Engineer: What surface of the target does this antibody Fv cover?

Analyst: A helical face of YmcA, a Bacillaceae regulator of sporulation, competence and biofilm development, where charged and amide side chains surround a few hydrophobic ones. Every structure and outcome here comes from computer prediction, with nothing measured.

Engineer: The target sequence is MAKFTREEIIRRTEELAKMIAETEEVEFYKRAEQQINNNKKVNEKIAQIKKLQKQAVNLQHYGKYAALKDTENKINQLQQEIDELPIVDEFKQSQNEVNDILQMVTKTIAANVANELEEKTHKN

The starting design is VH: EVQLVESGGGLVQPGGSLRLSCAASGFRIKYSYIHWVRQAPGKGLEWVAYIYARSGSTSYADSVKGRFTISADTSKNTAYLQMNSLRAEDTAVYYCARENSLITVSVLALGAGGLAYWGQGTLVTVSS VL: DIQMTQSPSSLSASVGDRVTITCRASQSIVTKAAWYQQKPGKAPKLLIYSTDTLQSGVPSRFSGSRSGTDFTLTISSLQPEDFATYYCQQAFLGILTFGQGTKVEIK

Modelled complex:
């Protein structure tokens, strides 16, 4: 009989996921996301972009390609302004840190399982 | 106007090295995710790597990990792909691309905003 | 790594046809996809991002959807300029993956 069932493994994995969710990196990511979602400056710029995107659809429909290009340039400028905001930059950094933790956990599990398989094969 | 211009492609022998450049204009690469994507002749698209220059965060496809290095010089607004230990299977057109601003497209996951701007590509041929 | 399997690999269609291309993710954790169009000798062009959002400047006859692990690109009424190869793309944990492509040819 195997020592551990699939259900026991899943249950322990859910415990690990809860531990990861309670790390400083994940808590900071959650706060940064909330700050971005509630940021008036970001939301105002997104609203401007949405209006310009609606205009772009109409310009495309009526074949006004010179005005379409000008509108797309304005959208690009607003996107850059958002990307350069410190709070947005902090969010992007926190997202990368969370990705790094998840990759580390995944790779560590795979490597340790592979080592256990290799060690048993070598002893045999 | 947003533009990406690749350069540095050419013929190289197996085991050799090349450095590709991606010169950007119309935006600052410092605050963007810049990707390299390649396409072997007659084949599909294969993602290679990205960089976020502000933090130095990078990611690589398994097929190139350990051999390729993506970097950026924000003062020149240029990204680079250093390719070492080249193999015949690295033969491809190499594109650089800019990902959509994740916040402005309401997508908060890397890569889900799509690669909206592409260069013309530069051909790398690895052959004896 | 996550695989993206496109079907069909090629199809023939007439102008005015409704065309559907499907991309299946190997894992259910994939929840978003992008779609690209590529014509010979040209760089890819983004059509749809975040599964169903149309990129600026793309005609409204293009649409995207998701059902489970299946992502679908639909062209409601095929136009002469739509004969091209189409790619899906997903991202997970900082790794991007493209499907193998679907060639749409004139019937």
């Amino acid at each position: 009989m195997a020592k551990f069932t699939r259900e026991e493994i899943i249950r322990r994995t859910e415990e690990l996921a809860k531990m990861i969710a309670e790390t400083e990196e994940v808590e900071f990511y959650k706060r940064a996301e909330q700050q971005i979602n509630n940021n008036k400056k970001v939301n105002e710029k997104i609203a401007q972009i949405k209006k310009l995107q609606k205009q772009a659809v109409n310009l495309q429909h009526y074949g006004k390609y010179a005005a379409l290009k000008d509108t797309e340039n304005k959208i690009n400028q607003l996107q850059q302004e958002i990307d350069e905001l410190p709070i947005v930059d902090e969010f992007k950094q926190s997202q990368n840190e969370v990705n790094d933790i998840l990759q580390m956990v995944t790779k560590t599990i795979a490597a340790n399982v592979a080592n256990e398989l290799e060690e048993k094969t070598h002893k045999n | 106007e947003v533009q990406l211009v690749e350069s540095g492609g050419g013929l190289v022998q197996p085991g050799g090295s090349l450095r590709l450049s991606c010169a950007a204009s119309g935006f600052r690469i410092k605050y963007s995710y810049i990707h390299w994507v390649r396409q072997a002749p007659g084949k599909g698209l294969e993602w290679v790597a990205y960089i976020y220059a502000r933090s130095g965060s990078t990611s690589y496809a398994d097929s190139v990990k350990g051999r390729f290095t993506i970097s950026a010089d924000t003062s020149k607004n240029t990204a680079y792909l250093q390719m070492n230990s080249l193999r015949a299977e690295d033969t491809a057109v190499y594109y650089c691309a800019r990902e959509n601003s994740l916040i402005t497209v309401s997508v908060l996951a890397l890569g889900a905003g799509g690669l909206a701007y592409w260069g013309q590509g530069t051909l790398v041929t690895v052959s004896s | 790594d996550i695989q993206m399997t496109q079907s069909p690999s090629s199809l023939s269609a007439s102008v005015g046809d409704r065309v559907t291309i499907t991309c299946r993710a190997s894992q259910s954790i994939v929840t978003k996809a992008a779609w690209y169009q590529q014509k010979p000798g040209k760089a890819p062009k983004l059509l749809i991002y975040s599964t169903d959002t149309l990129q600026s400047g793309v005609p409204s006859r293009f649409s995207g959807s998701r059902s489970g692990t299946d992502f679908t690109l639909t062209i409601s009424s095929l136009q002469p300029e739509d004969f091209a190869t189409y790619y899906c793309q997903q991202a997970f944990l900082g790794i991007l993956t493209f499907g193998q492509g679907t060639k749409v040819e004139i019937k």

Numbering runs sequentially along each chain, and the starting design is our first template. Do heavy-chain Ser55 to Ala and Leu108 to Ile hurt binding?

Analyst: No, predicted binding is essentially unchanged. Position 55, in CDR-H2, only grazes the target's Gln93 and Asn96 either way, so its hydroxyl seems dispensable. Neither side chain at 108 holds a steady contact.

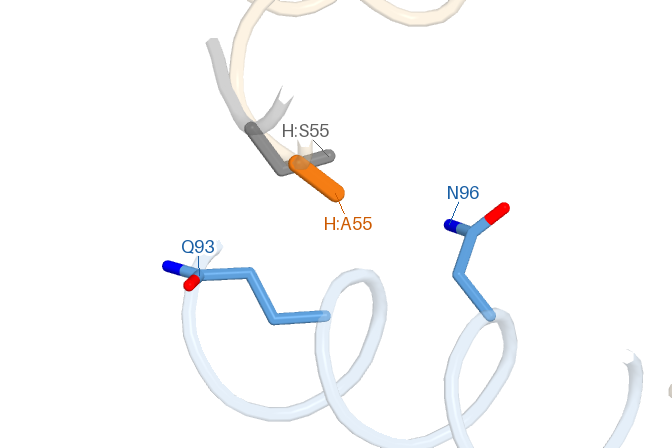
Heavy-chain Ser55 to Ala near Gln93 and Asn96, with old side chains gray, new ones orange and target residues blue. The close-ups each come from a single predicted structure, whose polar contacts are dashed; the description keeps to bonds found in a majority of the models.

Engineer: Is my colleague right that heavy-chain Arg54 to Ile with Ser55 to Leu binds more poorly?

Analyst: Yes, far more poorly in the prediction, with no reliable placement on the target. Arg54 forms a salt bridge with the target's Asp89. Isoleucine offers that carboxylate no polar partner, a plausible cause, though the bulkier Leu55 may contribute.

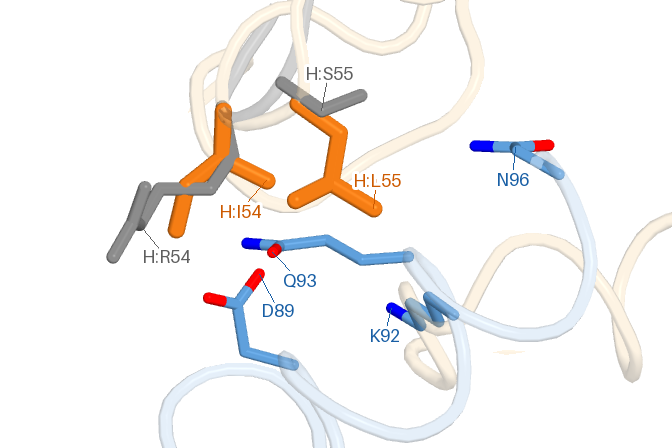
Heavy-chain Arg54 to Ile and Ser55 to Leu, overlaid on the template's pose near target Asp89, Lys92, Gln93 and Asn96.

Engineer: Do heavy-chain Tyr52 to Glu and light-chain Leu93 to Met make a better binder?

Analyst: No, a far worse one is predicted, and its position is uncertain. Tyr52 hydrogen-bonds to the target's Asp89 and lies against Lys92; glutamate would lose the ring and might repel Asp89. Light-chain Leu93 rests on the target's Leu102, so that edit could also matter.

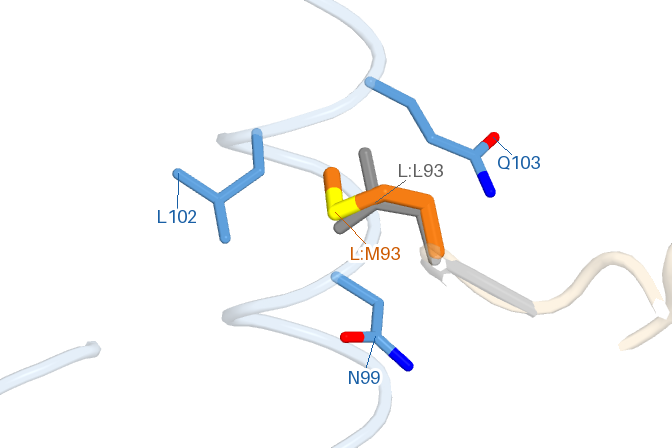
Light-chain Leu93 to Met, overlaid on the template's pose near target Asn99, Leu102 and Gln103.

Engineer: Do heavy-chain Tyr52 to Thr and Arg98 to Lys make it a weaker binder?

Analyst: Yes, much weaker by prediction, again without a trustworthy pose. Threonine keeps a hydroxyl but is probably too short to reach the target's Asp89. Lysine keeps the charge of Arg98 but may not reproduce its hydrogen bond to the target's Asn76.

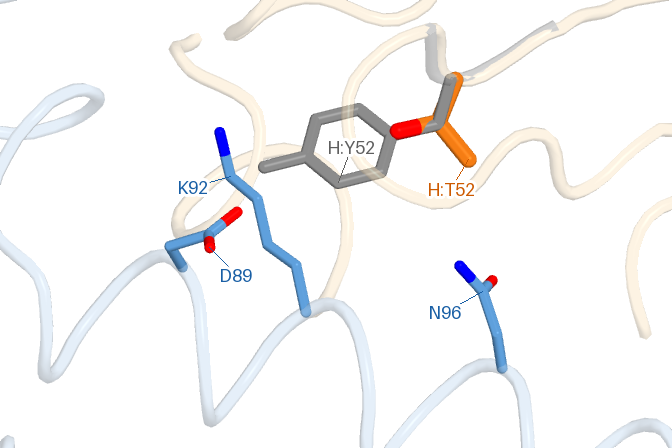
Heavy-chain Tyr52 to Thr, overlaid on the template's pose near target Asp89, Lys92 and Asn96.

Engineer: Do heavy-chain Val105 to Thr and Leu110 to Arg hurt binding?

Analyst: No, they are predicted to help, and this becomes the template. In CDR-H3, Val105 has no steady contact, while threonine brushes the target's Gln95. Leu110 only skims Gln95, Asn96 and Asn99, whereas arginine packs against Gln95. A closer fit there may outweigh two polar contacts lost elsewhere, though neither edit can be credited alone.

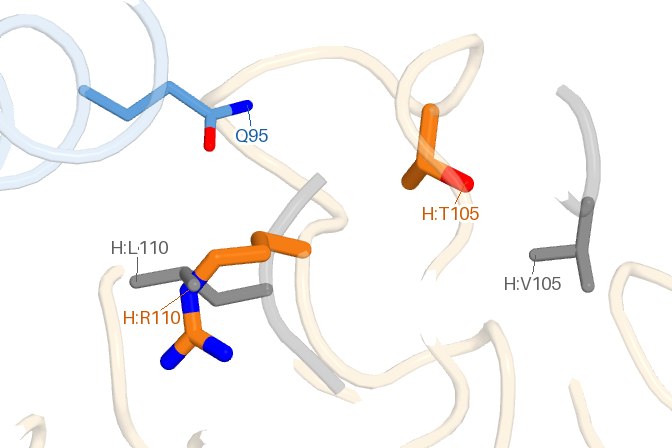
Heavy-chain Val105 to Thr and Leu110 to Arg near target Gln95, with the old binder overlaid on the new pose.

Engineer: My colleague expects poorer binding from heavy-chain Tyr52 to Leu and Arg54 to Pro with light-chain Gly94 to Phe. Is that so?

Analyst: Yes, predicted binding is far poorer, with no dependable pose. Neither leucine nor proline can donate a hydrogen bond from its side chain to the target's Asp89, so it would lose both partners. Phenylalanine also adds bulk where glycine just grazes the target's Asn99.

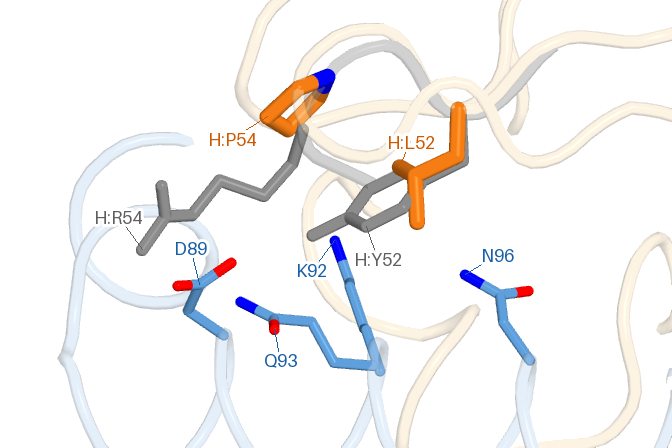
Heavy-chain Tyr52 to Leu and Arg54 to Pro, overlaid on the template's pose near target Asp89, Lys92, Gln93 and Asn96.

Engineer: Do heavy-chain Phe27 to Thr and Val107 to Asn with light-chain Leu93 to Arg improve the binder?

Analyst: No, it is predicted to be far worse. Position 27 loses its packing on the target's Gln80, and 107 leaves Gln95 and Val98 for Tyr29. Light-chain 93 trades packing on the target's Leu102 for a hydrogen bond to Thr106. The new polar contacts apparently cannot replace the lost nonpolar packing.

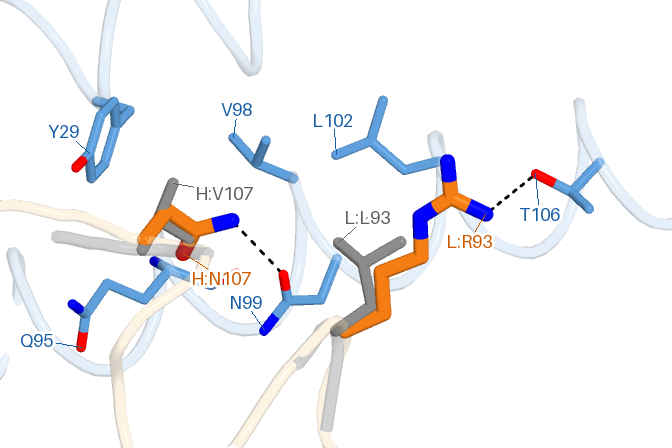
Heavy-chain Val107 to Asn and light-chain Leu93 to Arg near target Tyr29, Val98, Leu102 and Thr106.

Engineer: Do heavy-chain Arg110 to Asp and light-chain Ser56 to Gly weaken binding?

Analyst: Yes, greatly, according to the prediction. The short aspartate loses arginine's packing on the target's Gln95. Glycine gives up only faint contacts with the target's Ala56, Glu72 and Ile75, making position 110 the likelier cause.

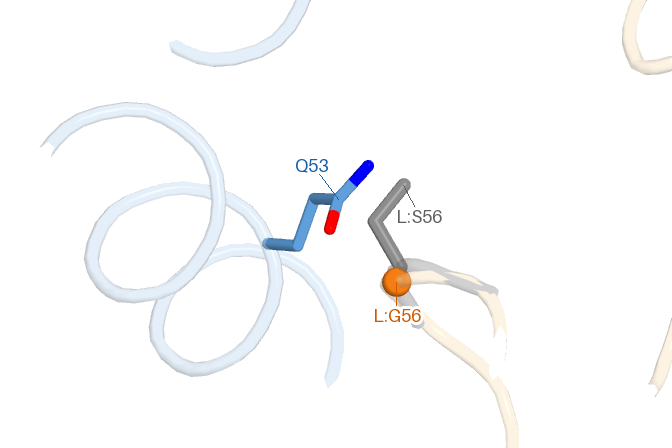
Light-chain Ser56 to Gly near target Gln53, with the old binder overlaid on the new pose.

Engineer: Do heavy-chain Gly26 to Asn and Tyr31 to Asp hurt?

Analyst: Yes, they hurt predicted binding. In CDR-H1, position 26 keeps its backbone hydrogen bond to the target's Asn76 but loses the one to Gln80. Tyr31 lies across the target's Asp83 and Glu84; aspartate still touches Asp83 but brings a negative charge near Glu84, probably causing repulsion.

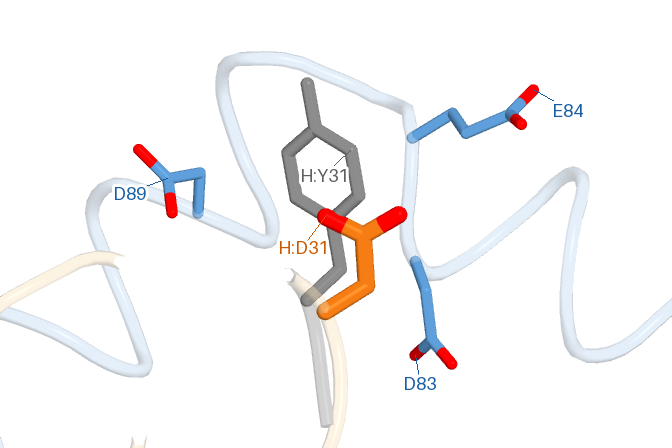
Heavy-chain Tyr31 to Asp near target Asp83, Glu84 and Asp89.

Engineer: Is my colleague right that heavy-chain Arg54 to Ser and Thr104 to Asp with light-chain Ala33 to Val binds more poorly?

Analyst: No, it is predicted to bind more strongly and becomes the template. Serine replaces the salt bridge to the target's Asp89 with a hydrogen bond, suggesting that a donor suffices. The other two positions have no steady contact before or after. Heavy-chain Tyr33 gains packing on the target's Lys92, and heavy-chain Tyr50 a hydrogen bond to Asn96, but which edit is responsible is unclear.

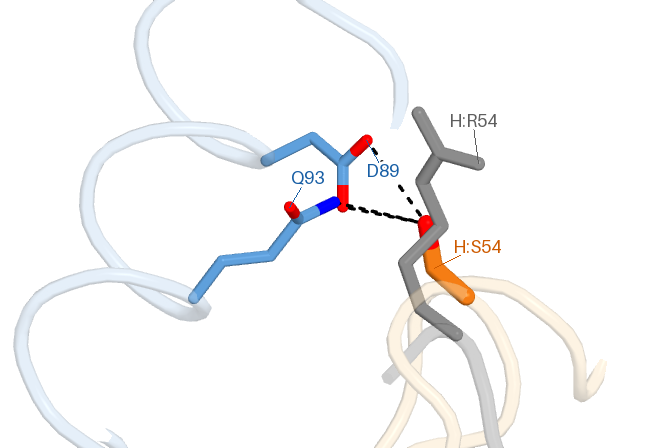
Heavy-chain Arg54 to Ser near target Asp89 and Gln93.

Engineer: Do heavy-chain Arg28 to Lys and light-chain Tyr49 to Asp make a better binder?

Analyst: No, it is predicted to be no different, so the template stays. Lysine preserves the salt bridge with the target's Glu84. The light-chain framework edit loses a hydrogen bond to the target's Gln53, apparently at little cost.

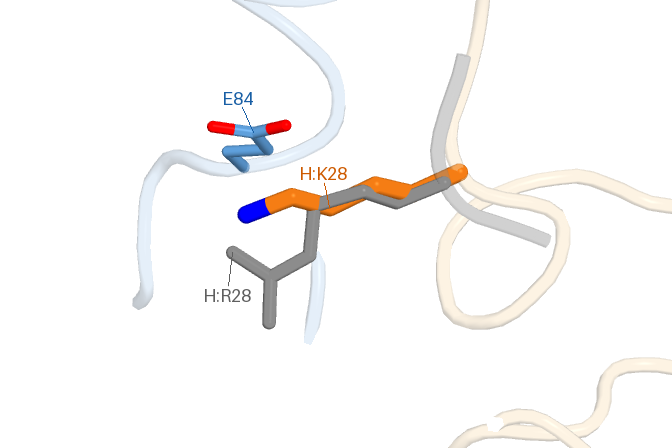
Heavy-chain Arg28 to Lys near target Glu84.

Engineer: Do heavy-chain Phe27 to Tyr and Arg98 to Gly make a weaker binder?

Analyst: Yes, far weaker in the prediction, with no convincing placement. In this template Arg98 both hydrogen-bonds to the target's Asn76 and pairs with Asp83, and glycine can replace neither. That seems more disruptive than adding a hydroxyl to the ring against the target's Gln80, though the edits are not separated.

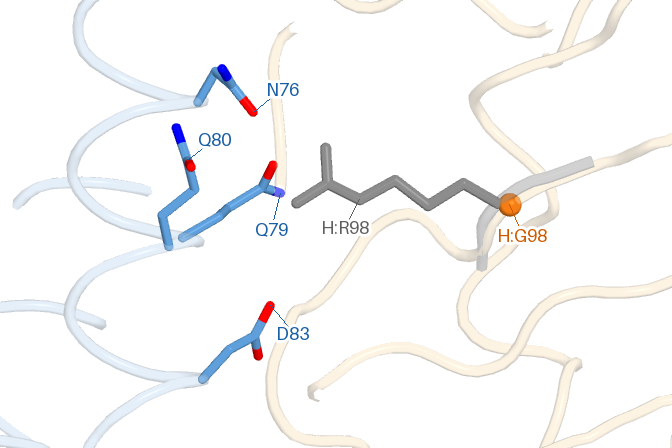
Heavy-chain Arg98 to Gly, overlaid on the template's pose near target Asn76, Gln79, Gln80 and Asp83.

Engineer: Do heavy-chain Ser55 to Ala and Arg110 to Met hurt binding?

Analyst: No, computed binding is about the same, and neither is kept. Alanine packs on the target's Gln93 as serine does. Methionine preserves the packing on Gln95 and also reaches Asn99, so a long, flexible side chain seems more important at 110 than positive charge.

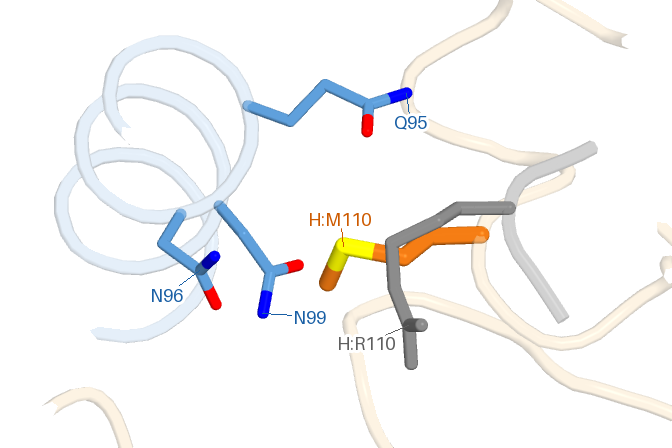
Heavy-chain Arg110 to Met near target Gln95, Asn96 and Asn99.

Engineer: My colleague thinks heavy-chain Ser101 to Arg with Thr105 to Ala binds more poorly. Do you agree?

Analyst: Yes, the prediction supports your colleague. Ser101 packs on the target's Gln79 and hydrogen-bonds to Asp83. Arginine forms a salt bridge with Asp83 but approaches the positive Lys92, and heavy-chain Arg98 loses its own bridge. In this template Thr105 packs on the target's Glu33 and Phe91, with a backbone hydrogen bond to Tyr29; alanine merely grazes Tyr29 and Gln95. Either edit could explain the drop.

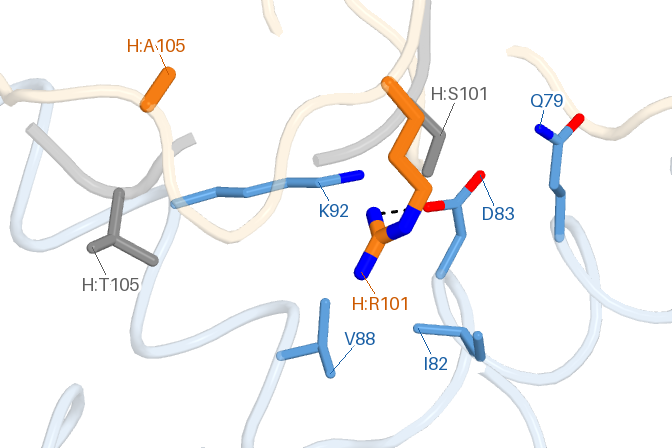
Heavy-chain Ser101 to Arg and Thr105 to Ala near target Gln79, Asp83 and Lys92, with the old binder overlaid on the new pose.

Engineer: Do heavy-chain Ala53 to Pro and light-chain Gly94 to Asn make a better binder?

Analyst: Yes, by prediction they do, and both are kept. Glycine only skims the target's Asn99 and Gln103, whereas asparagine hydrogen-bonds to Asp100 and the backbone of Asn96. Position 53 has no steady contact either way, though proline may stiffen CDR-H2. Heavy-chain Asp62 also gains a salt bridge with the target's Lys107.

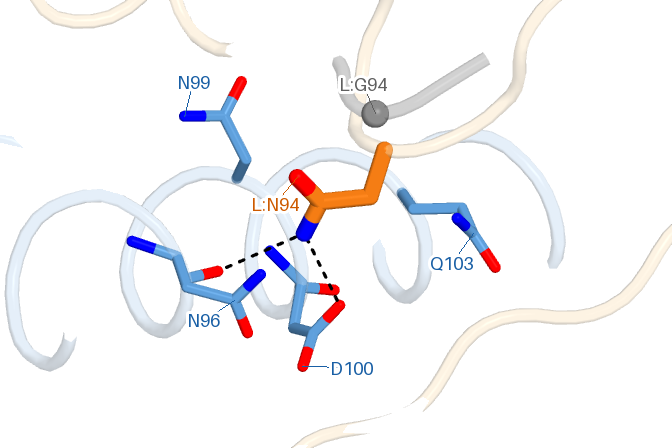
Light-chain Gly94 to Asn near target Asn96, Asn99, Asp100 and Gln103.

Engineer: Which design is best overall?

Analyst: That one, with a confidently modelled interface and far better predicted binding than the start. It carries heavy-chain Pro53, Ser54, Asp104, Thr105 and Arg110, plus light-chain Val33 and Asn94.

Its sequence is VH: EVQLVESGGGLVQPGGSLRLSCAASGFRIKYSYIHWVRQAPGKGLEWVAYIYPSSGSTSYADSVKGRFTISADTSKNTAYLQMNSLRAEDTAVYYCARENSLIDTSVLARGAGGLAYWGQGTLVTVSS VL: DIQMTQSPSSLSASVGDRVTITCRASQSIVTKVAWYQQKPGKAPKLLIYSTDTLQSGVPSRFSGSRSGTDFTLTISSLQPEDFATYYCQQAFLNILTFGQGTKVEIK

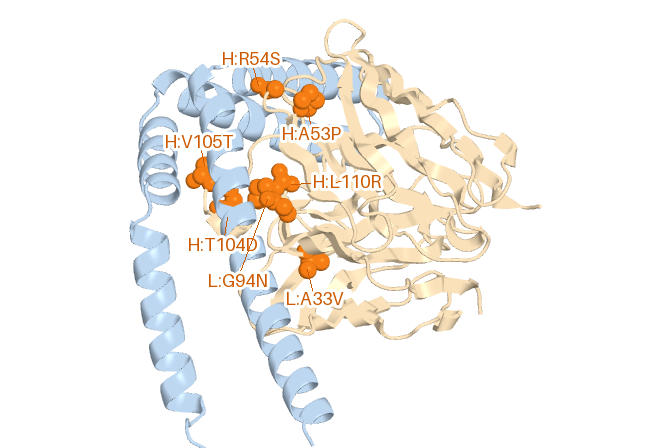
The final complex, with the target pale blue, the binder pale orange and side chains that differ from the start as orange spheres.

Engineer: What does this target want from a binder?

Analyst: Since the edits come in groups, each preference is an inference. The predictions favor hydrogen-bond donors facing the target's acids: heavy-chain Tyr52 and Ser54 at Asp89, heavy-chain Ser101 at Asp83, and light-chain Asn94 at Asp100. They also favor heavy-chain Arg98 at Asn76, and arginine or lysine at heavy-chain 28 for Glu84.

For packing, they favor heavy-chain Phe27 on the target's Gln80, Tyr31 over its acidic patch, Thr105 on Glu33 and Phe91, Val107 on Val98, and arginine or methionine at 110 on Gln95, with light-chain Leu93 on Leu102.

They disfavor leaving the target's Asp89 without donors, placing acids at heavy-chain 31, 52 or 110, crowding arginine near the target's Lys92, and trading hydrophobic packing for polar contacts.